A minibinder on the surface of PhnN

The starting design is a 63-residue helical minibinder that rests its second and third helices against the target, ribose 1,5-bisphosphate phosphokinase PhnN.

Starting design: QDDEEDEIIKRYAKEIKEFLRRRGYSGRELSRSEERRLVKILYALAKAGLPFSIEDVYDFFFN

Target: MTGRLIYLMGPSGSGKDSLLQAAREPLALRGCRIVRRVITRSAEAVGEDAQAVTPAQFDTLERASAFAMSWRANGLCYGIPVQIDEWLAQGYDVLVNGSRGYLAQARRRYPDLLAVLLGVQPEVLRQRLLARGRESPEEIEARLARNAEFAAGLEGPLFQLDNSGELDDTVRALLAWLGGDRACA

Predicted structure:
Amino acid sequence: MTGRLIYLMGPSGSGKDSLLQAAREPLALRGCRIVRRVITRSAEAVGEDAQAVTPAQFDTLERASAFAMSWRANGLCYGIPVQIDEWLAQGYDVLVNGSRGYLAQARRRYPDLLAVLLGVQPEVLRQRLLARGRESPEEIEARLARNAEFAAGLEGPLFQLDNSGELDDTVRALLAWLGGDRACA
Amino acid sequence: QDDEEDEIIKRYAKEIKEFLRRRGYSGRELSRSEERRLVKILYALAKAGLPFSIEDVYDFFFN
Repeated sequence: MTGRLIYLMGPSGSGKDSLLQAAREPLALRGCRIVRRVITRSAEAVGEDAQAVTPAQFDTLERASAFAMSWRANGLCYGIPVQIDEWLAQGYDVLVNGSRGYLAQARRRYPDLLAVLLGVQPEVLRQRLLARGRESPEEIEARLARNAEFAAGLEGPLFQLDNSGELDDTVRALLAWLGGDRACA
Repeated sequence: QDDEEDEIIKRYAKEIKEFLRRRGYSGRELSRSEERRLVKILYALAKAGLPFSIEDVYDFFFN
């Protein structure tokens, strides 16, 4: 019995890193593993639990077929270790912190992947950014516009996961979606 | 795959197994396919002259 691949996407500021931190143990208890990404930058700079490598190391790993999925974005390289294929074959679900731009290619390799878009309602995000006081009103509106456009190019089945409330509620919603609501639909 | 039949890869697999046993690492036995992947990755990095740690590569790809 093959596990499911969960392909999590979300714009900057959607709370992906916090969600992954909070969800790691509850997901593990349900047989779902969050895979660490290989990235050509320091993991300390972004708060993501990732393996940082040099570009030369990345290219060597890619040529050695170490990645199930790999892509370039914003001057960086991202790789998903091919170990996920072994986990899926063993019946574990696997959650990937994925790229919007790579989704179509990911679906060619994993036709049954479950795409998840993490988001924050625009008014909630506006109020959070205003309360912080670090950005100008113009910067806030530009960020909201970019976030609104994040979903526009996505095609195919997509679960929209709302992170506008408490983080625990978002974790619970993710677990409920994985554990039961899909089987009942 | 032809890579799993390579005598160089078999030699690296033997060295890595010995290294893991000496460290008392996890006790989890690698499947044949996992072993081949780990050895192939470490061999590719070593052949390219790039710095690496067997523990870091193993921990990352198999934990």

On the binder's second helix, S33, E34 and R37 make polar contacts around target Q83 and E86, while K40, I41 and L45 lie against target A64, A66 and the Q57, T60, L61 stretch. Binder L50, in a loop, meets target A56 and Q57. From the third helix, F60, F61 and F62 reach target residues including V38, P81 and Q83, respectively. All structures and binding effects here are computed, not measured. Substitutions are always in the binder, and each step is made on the running best and compared with it.

The first step is E34→Q, and in its presence predicted binding appears essentially unaffected. Binder E34 hydrogen-bonds to target Q83 but sits near the like charge of target E86. Glutamine removes that charge and still rests on E86, but loses the hydrogen bond, so gain and loss may cancel. The starting design remains the running best.

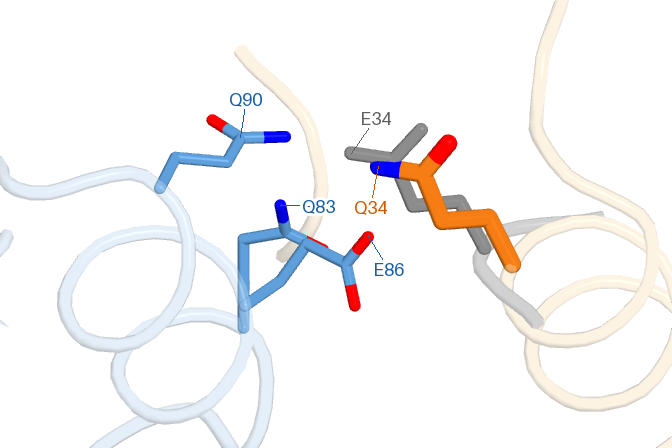
E34→Q near target Q83, E86 and Q90, with the old side chain gray, the new one orange and target residues blue. The close-ups each come from a single predicted structure, whose polar contacts are dashed; the text counts only contacts that most of the models share.

In the D56→R and N63→Q variant, the predicted bond with the target is far stronger than in the running best. Binder D56 has no lasting contact, whereas the longer arginine donates a hydrogen bond to the backbone of target A52. At the binder's tip, N63 only grazes target W87, while Q63 lies against target R36. Binder F60 and F61 also gain contact with target V53 and F67, respectively, although S33 and R37 lose polar links to target E86. Better seating of the third helix may explain the gain, which cannot be assigned to either substitution alone. Both are carried forward.

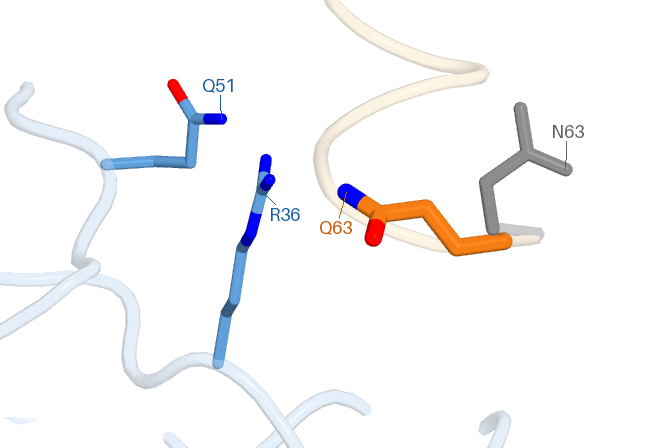
N63→Q with target R36 and Q51.

The next step, A48→G with F61→I, is a large predicted setback. Before it, binder A48 just brushes target T60, and binder F61 sits among target V38, L61, A66, F67 and P81. Afterward, the binder cannot be placed reliably. Glycine tends to loosen a helix and isoleucine is smaller than phenylalanine, so either could contribute. Neither is kept.

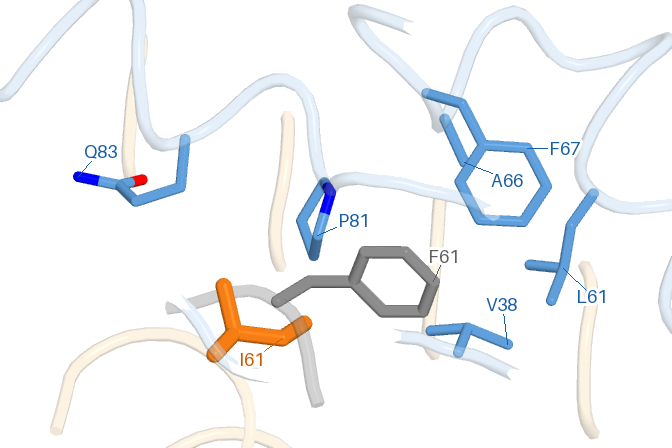
F61→I among target V38, L61, A66, F67, P81 and Q83.

Given E34→Q and F61→I, the binder is expected to bind the target less readily. Binder Q34 again gives up the hydrogen bond to target Q83. Binder I61 only skims target A66, P81 and Q83, leaving the hydrophobic pocket that the ring occupied largely unfilled. Since E34→Q was neutral in the starting design, suspicion falls on the isoleucine. The pair is discarded.

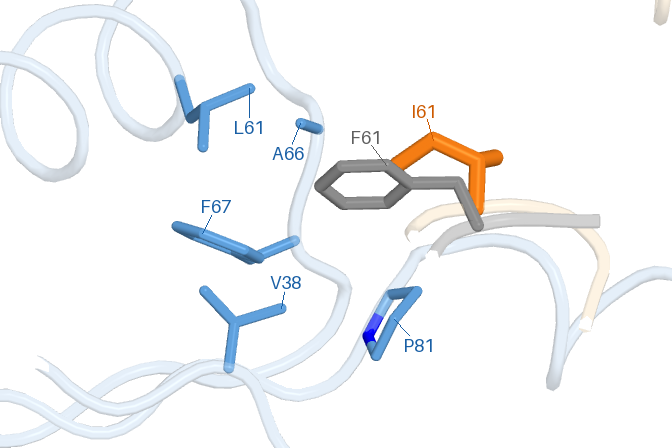
F61→I with target V38, L61, A66, F67 and P81.

After F52→M, the modelled interface is plausibly more stable. This binder loop residue lies against target V53 and Q57 both before and after, so its own contacts do not explain the gain. Binder L45 does regain a contact with target Q57, and perhaps the flexible methionine lets its neighbors settle more closely than a rigid ring does. M52 joins the running best.

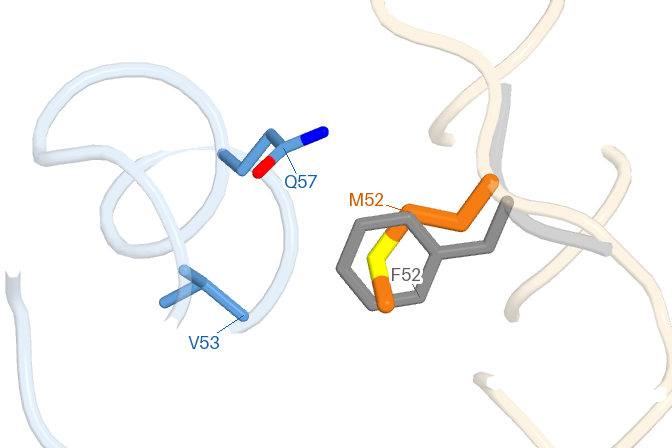
F52→M beside target V53 and Q57.

In the presence of R28→H and L45→H, predicted binding appears greatly diminished. Binder R28 has only a glancing contact with target Q83, but L45 nestles against target Q57, T60 and L61. The variant has no dependable placement, so there are no new contacts to read. A polar ring is probably a poor replacement for leucine on that patch, though the two effects are not separated. Both substitutions are dropped.

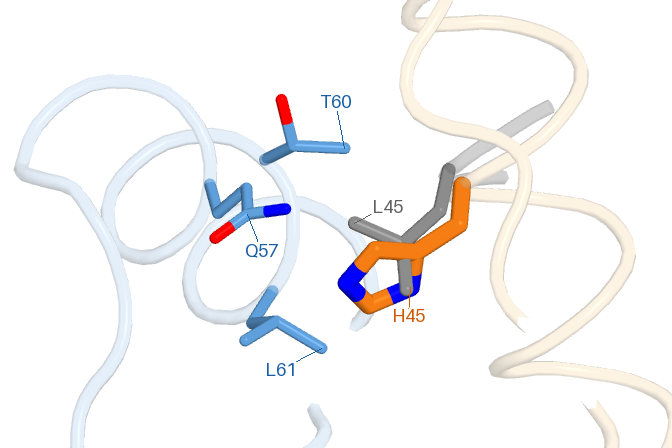
L45→H by target Q57, T60 and L61, with the variant laid onto the earlier design's pose.

In the variant with F61→I alone, the predicted bond with the target is weaker than in the running best. Once more, the snug fit among target V38, L61, A66, F67 and P81 gives way to marginal contacts, and binder M52 also slips off target V53. This step isolates the substitution. Isoleucine is thoroughly hydrophobic, so what it lacks is probably the reach and broad face of the ring. Binder F61 stays.

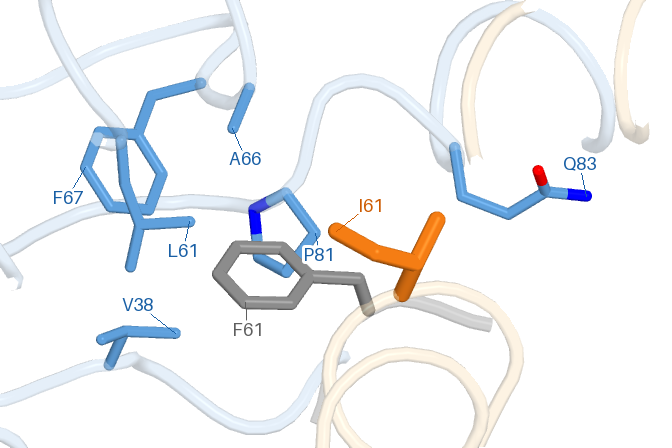
F61→I shown against target V38, L61, A66, F67, P81 and Q83.

Combining M52→V with F62→L amounts to a large predicted setback. Where binder M52 spans target V53 and Q57, the short, branched valine hardly reaches Q57. Binder residue 62 is peripheral either way, with phenylalanine grazing target Q83 and leucine grazing Q83 and W87. The contacts point toward lost reach at position 52, without excluding a role for position 62. The running best is unchanged.

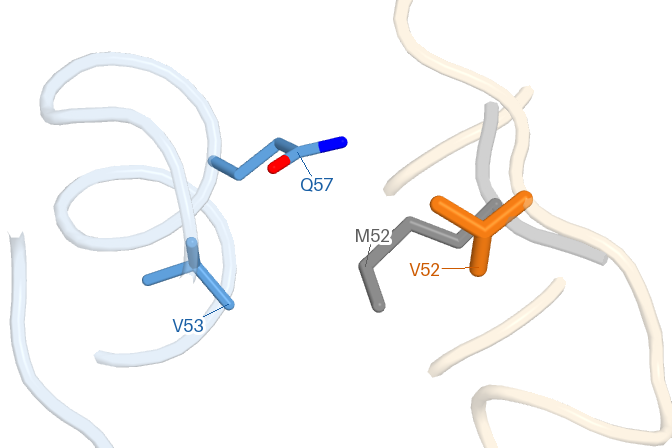
M52→V beside target V53 and Q57.

Carrying A44→I and L45→H, the binder is expected to bind the target much less readily. Binder A44 sits at the edge of contact with target T60 and A64, where a bulkier side chain might crowd the helix away, and histidine again replaces the leucine that covers target Q57, T60 and L61. No trustworthy arrangement of the complex emerges. L45→H has now appeared in two such variants, which implicates it but does not clear A44→I. Neither is retained.

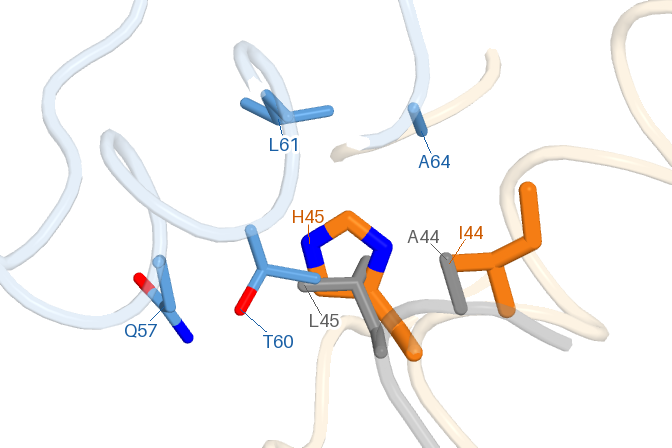
L45→H and A44→I with target Q57, T60, L61 and A64.

Following D59→N, the modelled interface is plausibly about as stable as before. Binder D59 only flits past target R36, and the asparagine has no persistent partner. Opposite charges that scarcely meet probably contribute little, so removing one costs little. The running best keeps D59.

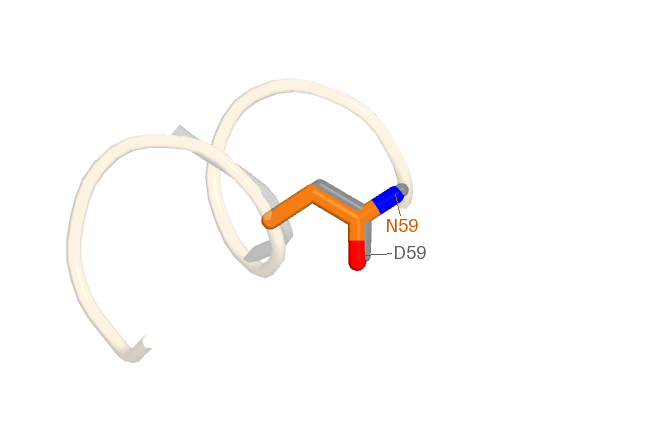
D59→N, with no target residue close enough to be drawn.

With F60→H present, predicted binding appears about the same. Binder F60 lies along target A50, Q51, A52 and V53. Histidine instead leans on target V38 and hydrogen-bonds to the backbone of Q51. This loop offers polar backbone groups as well as nonpolar surface, so a hydrogen bond may make up for lost packing. With no clear gain, F60 stays.

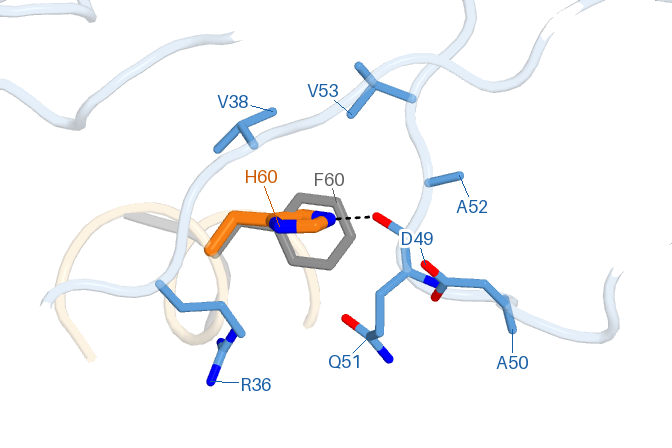
F60→H near target V38, A50, Q51, A52 and V53.

In the R28→Y and F61→L variant, the predicted bond with the target is weaker than in the running best. Binder residue 28 goes from a faint contact with target Q83 to none that lasts. Binder L61 loses the ring's hold on the pocket and merely brushes target Q83, while binder F60 lets go of target V53. Although it is not tested alone, leucine seems to share isoleucine's shortcoming. The pair is set aside.

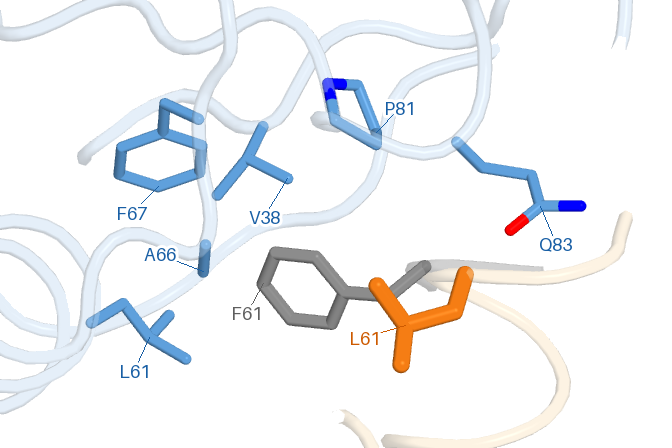
F61→L among target V38, L61, A66, F67, P81 and Q83.

The step pairing I41→M with F62→Q is a large predicted setback. Binder I41 rests on target A66, and F62 lightly touches target Q83. The variant finds no convincing position on the target. Methionine may fit the small alanine surface less well, or a polar residue at 62 may disturb the binder's own packing, but the contacts cannot decide this. Neither is carried forward.

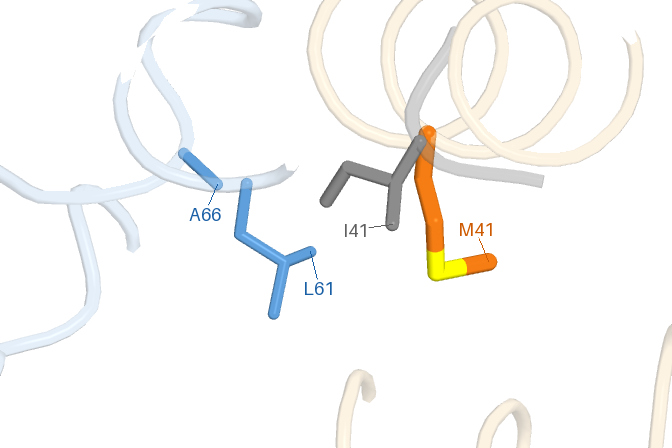
I41→M by target L61 and A66, with the variant laid onto the earlier design's pose.

With L45→E alone, the binder is expected to bind the target far less readily. Leucine's fit against target Q57, T60 and L61 is lost, and the complex can no longer be modelled with confidence. Burying a carboxylate means stripping away its water, and this patch has no positive charge to compensate. Together with the histidine variants, this suggests that the position needs a nonpolar side chain. Binder L45 stays.

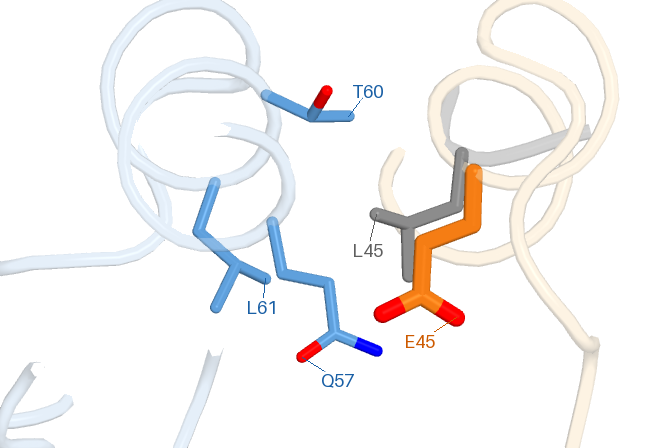
L45→E against target Q57, T60 and L61.

After E34→Q and R37→H, the modelled interface is plausibly more stable. Binder R37 lies on target V82, hydrogen-bonds to Q83 and forms a salt bridge with E86. Histidine trades these for hydrogen bonds to the backbone of target A64 and S65, and rests against S65. Binder Q34 loses the hydrogen bond to Q83 and hardly contacts E86, while binder Q63 releases target R36 and F60 leaves V53. A compact side chain anchored to backbone may be worth more than flexible, exposed charge pairs. The earlier neutral result for E34→Q points toward histidine, but that was a different background and R37→H is never tested alone. Both are kept.

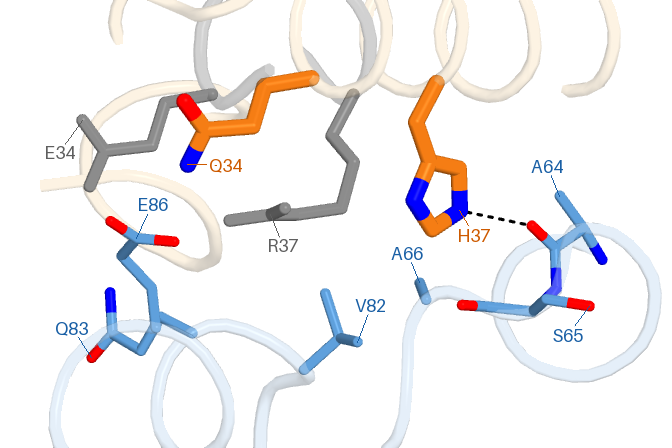
R37→H and E34→Q with target A64, S65, A66, V82, Q83 and E86.

This design is the overall best, carrying E34→Q, R37→H, F52→M, D56→R and N63→Q. Its interface is modelled with confidence, and its predicted binding is far better than that of the start.

Final design: QDDEEDEIIKRYAKEIKEFLRRRGYSGRELSRSQERHLVKILYALAKAGLPMSIERVYDFFFQ

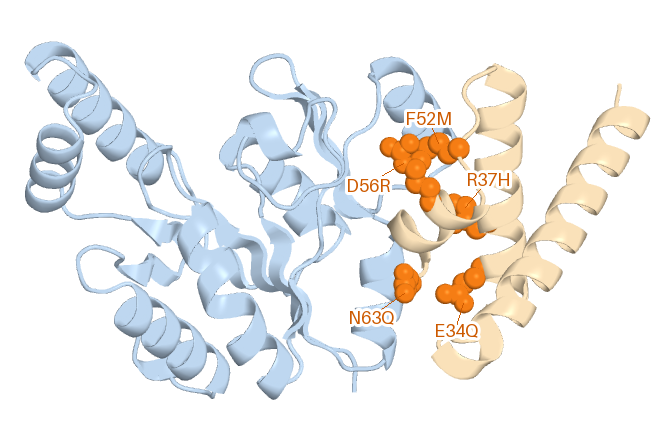
The whole final complex, with the target pale blue, the binder pale orange and the side chains that differ from the start as orange spheres.

For this target, the predictions favor two nonpolar anchors: phenylalanine at binder position 61, filling the pocket of target V38, L61, A66, F67 and P81, and leucine at 45, covering target Q57, T60 and L61. Binder K40, I41 and L50 extend the packing onto target A64, A66 and A56, and a long, flexible methionine is preferred at 52, beside target Q57. Around this core, the favored designs hydrogen-bond to the target's backbone, through binder H37 to A64 and S65 and through binder R56 to A52, though each arrived with a second substitution. Binder position 60 accepts phenylalanine or histidine, the charge at 59 seems dispensable, and a salt bridge to target E86 is not required. The predictions argue against smaller aliphatic residues at binder position 61 and polar or charged ones at 45 and, less certainly, against shortening 52 or altering 41, 44, 48 and 62, whose substitutions fared poorly but were only tried in pairs.